# A nanobody against a Paenibacillaceae HPr family phosphocarrier protein

The surface covered by this nanobody was formed by two helices and their adjoining loops. One helix presented mostly polar and charged side chains, and the other an exposed cluster of leucines. They belonged to the target, an HPr family phosphocarrier protein from Paenibacillaceae.

Target sequence: MQKTYQVMSMSGIHARPAQKIAEVAQKYAEEVHLVKGGQMYNAKSLLMILSMGVRYKEEITVIATGEGSELIINEIGNLLCNK

Starting nanobody (VHH): QVQLQESGGGLVQTGGSLRLSCKASGRTSGIELLAWSRQAPGKQREFVASIWTGDGDTYYSGSVKGRFTVSRDNAKETVYLQMNDLKPEDSAVYYCAAVDSYYTDGEPGPKLYWGRGTQVTVSS

A model of the two together, with the target as the first chain:
């Protein structure tokens, strides 16, 4: 399952928001990925998230599979949308 | 311009312990986060642990939580990784990383600096 979100944090994804995303992704037993520009990044890796270089209003796709994938995708999506 | 030098790697038996060190030098005043990653042959680089320079808050990957401890000595500009209960799957080159967060409008995201790595081999 996947959903695409527009980043609404005016500062993009900096180290503190990136850690929050990674912490949320760690609660999910299966893999979670973020996609930017066709490249996949492990959402459980703080350093991979930071390496994405995400800016305000960029579109990021969240991918997860298995049970609970919709819930984890929505939770990460809320963080991307500054909710 | 930050240089990172890892040390403390080596050969250790399953169940053993090892402590890695990473010394940061150069222009270190802007570093907000210090971290460890690792890479086994034929695998992608994997996040291990991180520590914030300001408040000392830590974050661990699920695969090492409870076994590894990251810590920092502010006076020596050094971050440590204490690795306990080591397993063969922990064998990898361990890399130190530093994150220099930069908030000026129009600038790219944070700058990441990487060390050259130190080999850890866990034998059965």
């Amino acid at each position: 399952m996947q959903k695409t979100y527009q980043v609404m944090s005016m500062s993009g994804i900096h180290a503190r928001p990136a850690q929050k995303i990674a912490e949320v992704a760690q609660k999910y037993a299966e893999e979670v990925h973020l996609v930017k520009g066709g490249q996949m990044y492990n959402a459980k890796s703080l350093l991979m998230i930071l390496s994405m270089g995400v800016r305000y209003k960029e579109e990021i796709t969240v991918i997860a599979t298995g049970e609970g994938s919709e819930l984890i995708i929505n939770e990460i999506g809320n963080l991307l949308c500054n909710k | 311009q930050v240089q990172l030098q890892e040390s403390g790697g080596g050969l250790v038996q399953t169940g053993g312990s090892l402590r890695l060190s990473c010394k940061a030098s150069g222009r270190t005043s802007g570093i907000e986060l210090l971290a460890w990653s690792r890479q086994a042959p034929g695998k992608q680089r994997e996040f291990v642990a991180s520590i914030w320079t300001g408040d000392g808050d830590t974050y661990y990957s699920g695969s090492v939580k409870g076994r590894f401890t990251v810590s920092r000595d502010n006076a020596k500009e050094t971050v440590y990784l204490q690795m306990n209960d080591l397993k063969p799957e922990d064998s990898a080159v361990y890399y130190c990383a530093a994150v220099d967060s930069y908030y000026t409008d129009g600038e790219p995201g944070p700058k990441l600096y990487w060390g050259r790595g130190t080999q850890v081999t866990v034998s059965s």

All structures and binding outcomes here were computed, and none was measured. Numbering is sequential along each chain and follows no antibody scheme.

At the start, binder residues L33, A35, F47, V99, P110 and W114 together covered the target's L46, L47 and L50. In CDR2, W52, D55, D57 and Y59 faced the polar helix, from target A15 to Q26. Each design made one change to the current lead, the best design up to that point.

## CDR3 and the edges of the leucine patch

The T104D design scored level with the starting nanobody. Neither threonine nor aspartate kept up a contact with the target from this CDR3 position, so the added charge apparently had nothing to act on. The starting sequence remained the current lead.

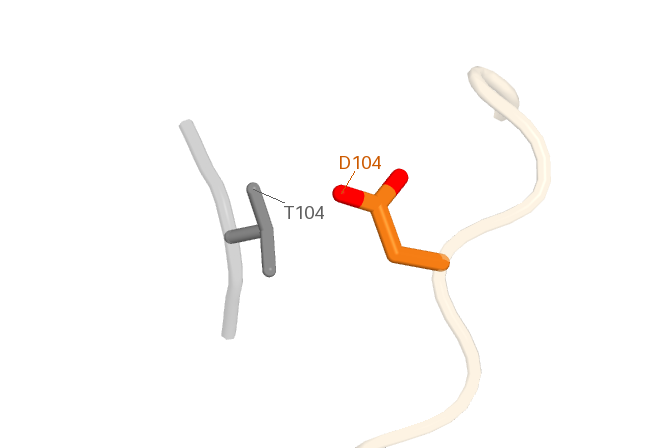
T104D, with the old binder laid onto the new pose, the old side chain gray and the new one orange; target residues, blue in the close-ups, are too distant to be drawn here. The close-ups each come from a single predicted structure, whose polar contacts are dashed; the discussion ignores those that don't recur across predictions.

S101D, also in CDR3, was predicted to strengthen binding greatly. Serine had only grazed target A15. Aspartate settled against target H14 and A15, hydrogen-bonding to H14 through both its side chain and its backbone, and to the backbone of A15. Binder L112 also gained contact with target L50. A15 lies near the start of a helix, where free backbone NH groups tend to welcome a carboxylate, which may explain the gain. S101D was carried forward.

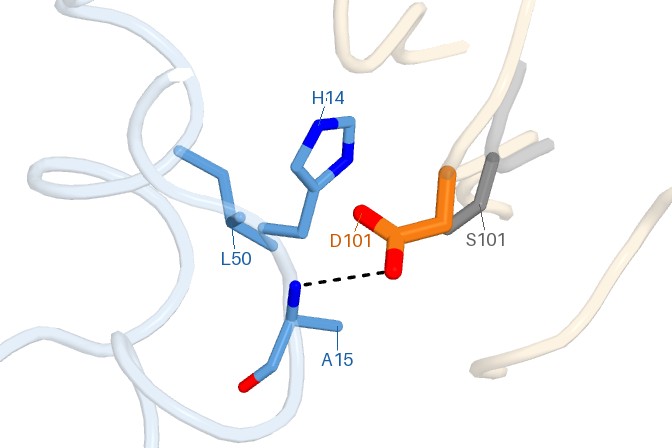
S101D with target H14, A15 and L50.

Computed binding went down sharply with L112P. This CDR3 leucine had rested on target L50 and S51, whereas proline just reached L47. Binder P110 also came off L50, and binder D101 lost its backbone hydrogen bond to target H14. Proline probably both removed nonpolar surface and distorted the loop.

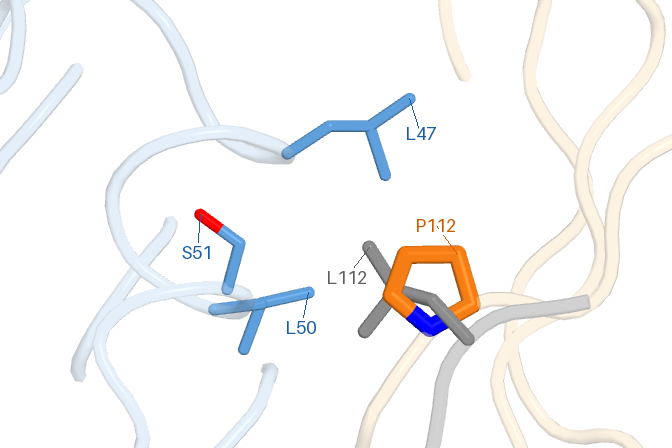
L112P with target L47, L50 and S51.

The E107D design was expected to be a weaker binder than the current lead. The CDR3 glutamate had formed a salt bridge with target R55, but aspartate, one methylene shorter, hardly met the arginine. With the charge conserved, reach was the likely limitation in this version of the loop, and E107 stayed.

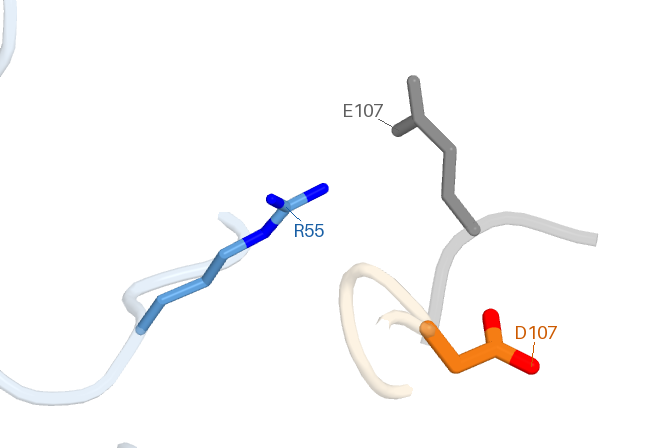
E107D with target R55.

T104D, now tried alongside S101D, was predicted to be harmless but no help. Position 104 again had no lasting contact with the target before or after the change. Binder L112 picked up contact with target L47 without evident benefit, and the change was not kept.

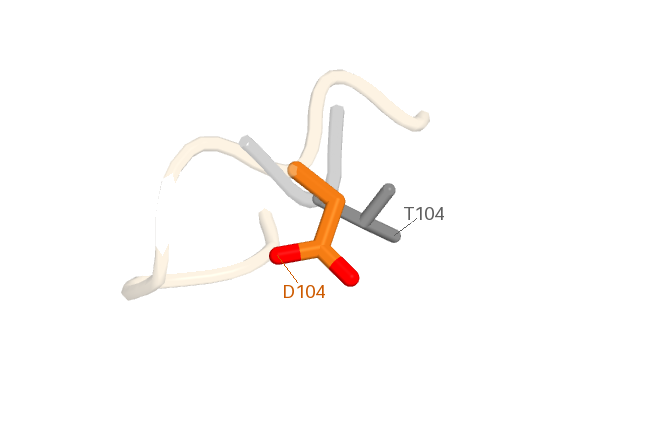
T104D, with no target residue near enough to be drawn.

## CDR2 along the polar helix

D57L was predicted to be very harmful. The aspartate had hydrogen-bonded to target Q19, although it sat near the like charge of target E23. Leucine removed that repulsion but gave up the bond and only brushed target R16 and Q19. Binder W52 gained packing against Q19 while Y59 lost it, and D101 lost its backbone bond to target H14. The branched, nonpolar side chain may have unsettled its neighbours.

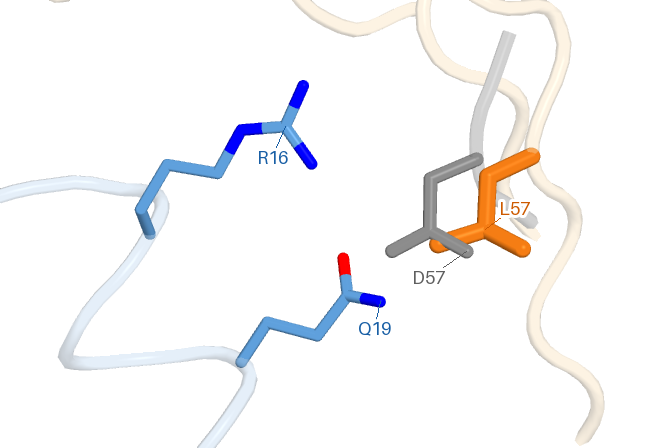
D57L with target R16 and Q19.

With D57Q, the design scored far below the current lead. Glutamine can form hydrogen bonds, yet it made only glancing contact with target R16 and Q19, and binder W52 again replaced Y59 in packing against Q19. The same shift with a polar and a nonpolar residue suggested a problem of size or shape. D57 was retained.

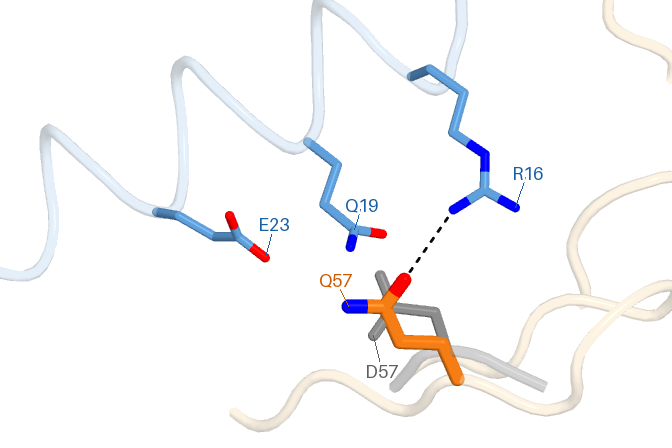
D57Q with target R16, Q19 and E23.

## CDR3 beside the target's R55 loop

Computed binding went up with G109L. Glycine had made only faint contact with target H14, while leucine lay against target G53 and R55. Binder E107 now packed against R55 as well, and binder L112 against target L47. A leucine can cover both the exposed backbone of a glycine and the aliphatic stem of an arginine, which plausibly accounted for the improvement. The design with S101D and G109L became the current lead.

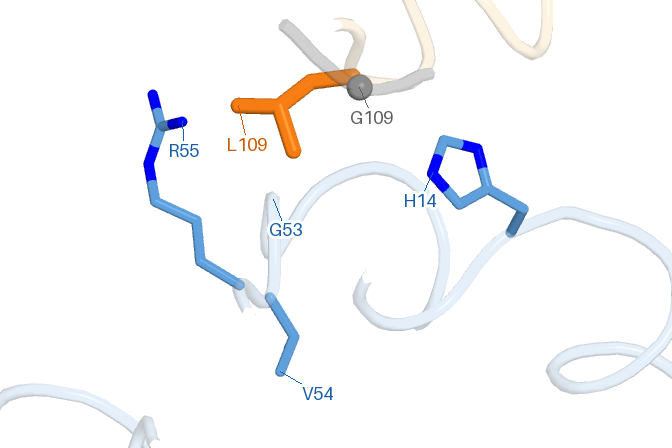
G109L with target H14, G53, V54 and R55.

On this background, E107D left computed binding about the same. Aspartate lost the glutamate's packing against target R55 but this time kept the salt bridge. The neighbouring binder L109 may have held the arginine within reach of the shorter acid. Across both E107D designs, the outcome followed whether the salt bridge survived. The current lead kept its glutamate.

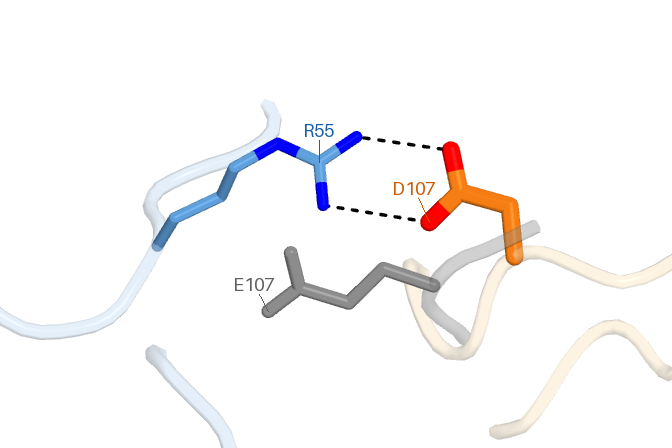
E107D beside target R55.

## CDR2 and CDR3 across the two helices

W52E, in CDR2, was predicted to weaken binding severely. Tryptophan had covered target A15 and R16 and hydrogen-bonded to Q19. With glutamate, the complex could not be modelled reliably, so there were no new contacts to interpret. Loss of nonpolar cover was a possible cause, and the change was dropped.

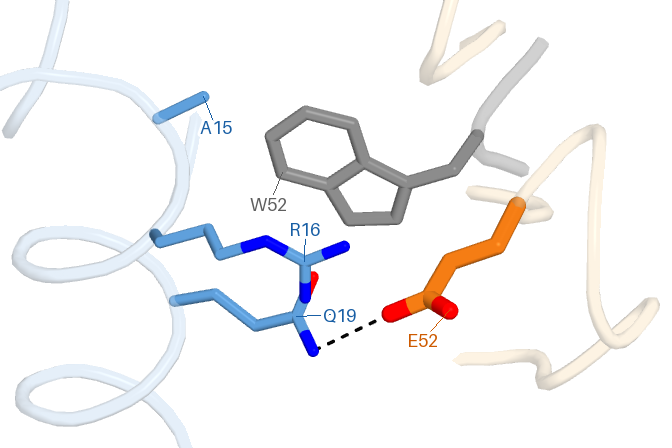
W52E with target A15, R16 and Q19.

The CDR3 change L109K gave a design that was expected to be a much weaker binder. Leucine's packing against target G53 and R55 disappeared, and lysine found no stable partner. Binder E107 and P110 stopped packing against target R55 and L50, respectively, and D101 lost its backbone bond to target H14. A positive charge was probably unwelcome beside the arginine, and L109 stayed.

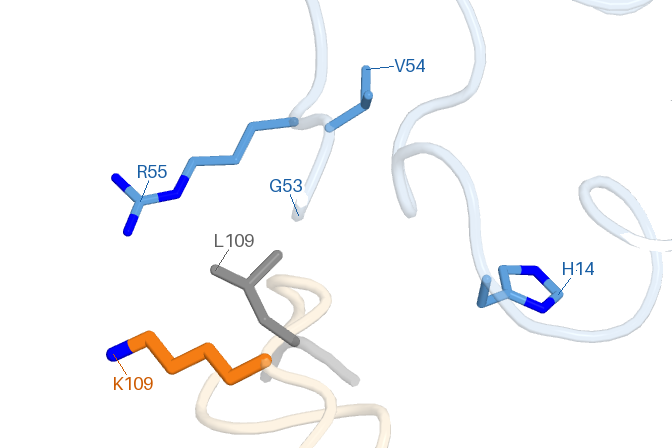
L109K with target H14, G53, V54 and R55.

D55T, in CDR2, scored far below the current lead. Aspartate had formed a salt bridge with target R16, whereas threonine held no consistent contact. Binder D57 also lost its own salt bridge to R16 and its hydrogen bond to Q19, and binder Y59 lost its bond to the backbone of target K44. A new contact between binder L112 and target S51 did not compensate. D55, which was retained, seemed to anchor the surrounding polar network.

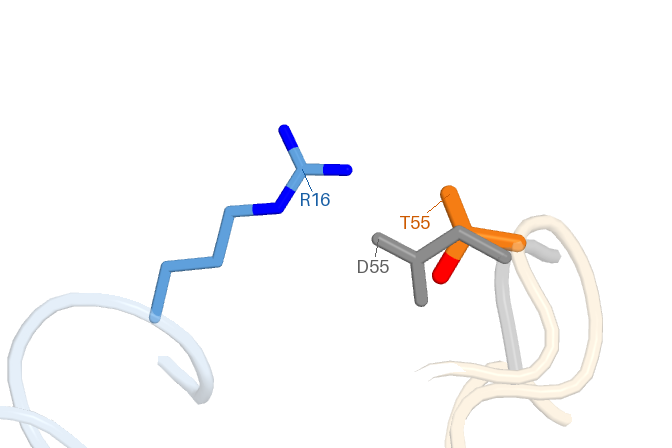
D55T with target R16.

Back in CDR3, L112Y was predicted to be strongly harmful. Leucine had packed against target L47 and L50. Tyrosine kept L50 and hydrogen-bonded to the backbones of L50 and S51, while binder Y103 reached target S11. However, three other contacts went: D101's backbone bond to target H14, Y102's packing against H14, and L109's against target G53. Fitting the larger ring probably cost the loop more than the new bonds returned, and the change was set aside.

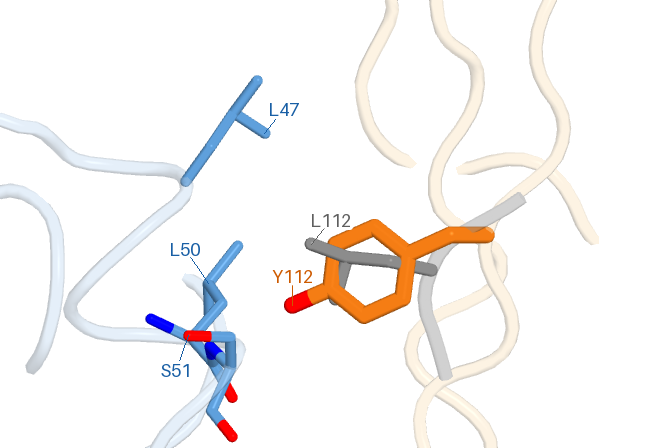
L112Y with target L47, L50 and S51.

With D101E, computed binding went down steeply. The aspartate's hydrogen bonds and packing at target H14 and A15 gave way to a marginal contact with H14. Binder Y102 and P110 also left H14, and L109 left target G53, although W52 gained packing against target Q19. As the charge was the same, the site appeared to depend on the aspartate's shorter length. D101 remained.

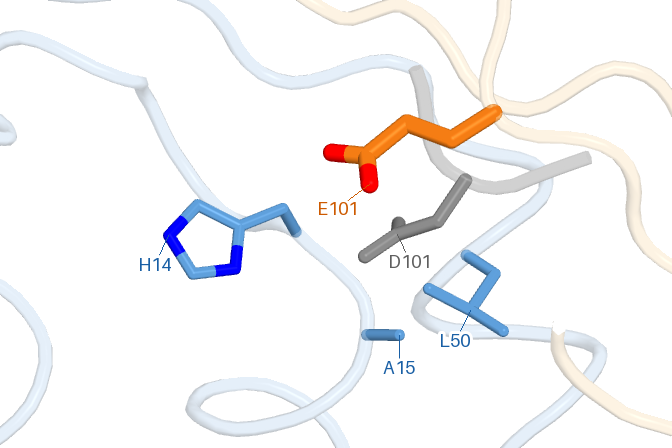
D101E with target H14, A15 and L50.

The CDR2 change W52M was predicted to strengthen binding. Methionine preserved the tryptophan's contacts with target A15 and R16 and packed against Q19 in place of hydrogen-bonding to it. Binder L112 also gained contact with target S51. A flexible, nonpolar chain may have followed the helix surface better than the rigid ring, while supplying cover that glutamate could not. W52M joined S101D and G109L in the current lead.

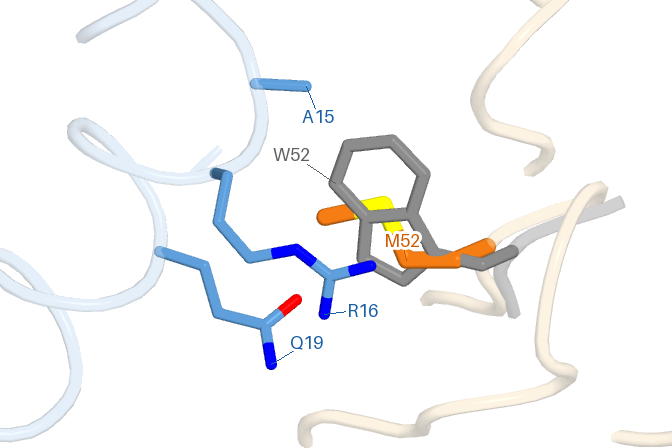
W52M with target A15, R16 and Q19.

L112P, repeated with M52 and L109 present, scored below the current lead. Leucine had spanned target L47, L50 and S51, and proline only skimmed L47. Binder P110 again lost contact with L50. The penalty was smaller than before, perhaps because D101 kept its backbone bond to target H14, but the leucine was still preferred.

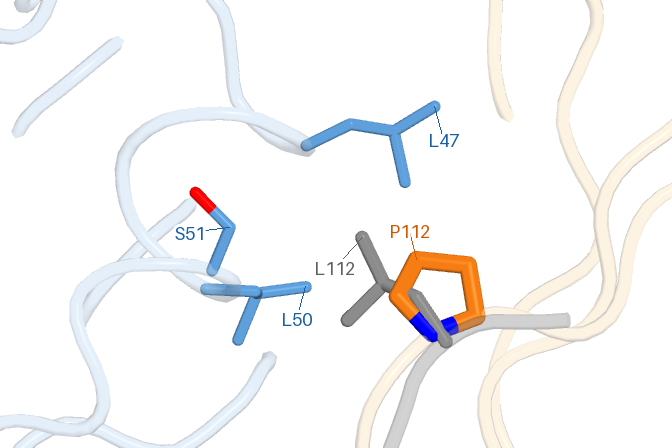
L112P beside target L47, L50 and S51.

D57A, in CDR2, was predicted to be harmless, with no real gain. Aspartate had made a salt bridge with target R16 and a hydrogen bond to Q19, and alanine scarcely reached either. Relief from the nearby negative charge of target E23 may have offset those losses. The result suggested that the earlier leucine and glutamine had suffered from their bulk, although they were tested with W52 and G109 still present. The current lead was unchanged.

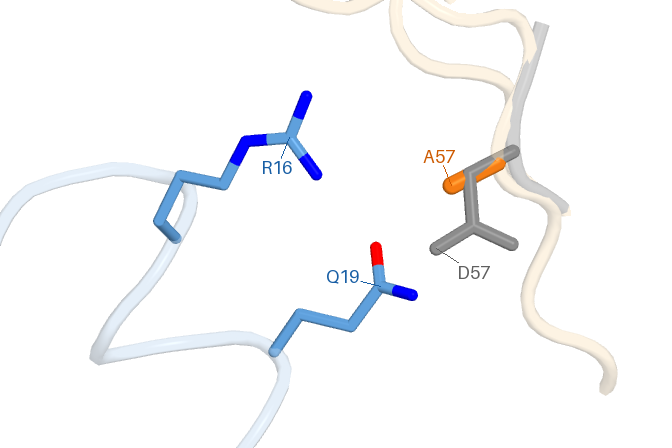
D57A with target R16 and Q19.

## The interface as a whole

The best design combined W52M, S101D and G109L. It scored far above the starting nanobody, and its interface was predicted with confidence.

Best design: QVQLQESGGGLVQTGGSLRLSCKASGRTSGIELLAWSRQAPGKQREFVASIMTGDGDTYYSGSVKGRFTVSRDNAKETVYLQMNDLKPEDSAVYYCAAVDDYYTDGEPLPKLYWGRGTQVTVSS

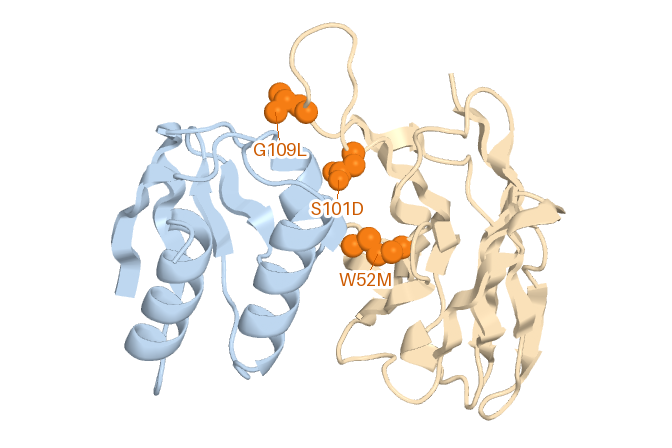
The whole final complex, with the target pale blue, the binder pale orange and the side chains changed by W52M, S101D and G109L as orange spheres.

The predictions favored a nonpolar core flanked by well-placed acids. Target L46, L47 and L50 were covered by binder L33, A35, F47, A97, V99, P110, L112 and W114, while binder Y59 bridged the two helices. Of these, only position 112 was varied, and leucine was preferred to both proline and tyrosine.

Around that core, computed binding was best with aspartate at binder position 101 against target H14 and A15, aspartate at 55 against R16, methionine at 52 over A15, R16 and Q19, and leucine at 109 against G53 and R55. Binder position 107 suited an acid able to reach R55, with glutamate the more dependable choice. Position 57 accepted aspartate or, in the one background tested, alanine, and position 104 was indifferent to threonine or aspartate.

The predictions argued against lengthening the acid at 101, replacing the one at 55 with threonine, placing glutamate at 52 or lysine at 109, and putting leucine or glutamine at 57. They favored changes that added contact while leaving the neighbouring loop contacts intact.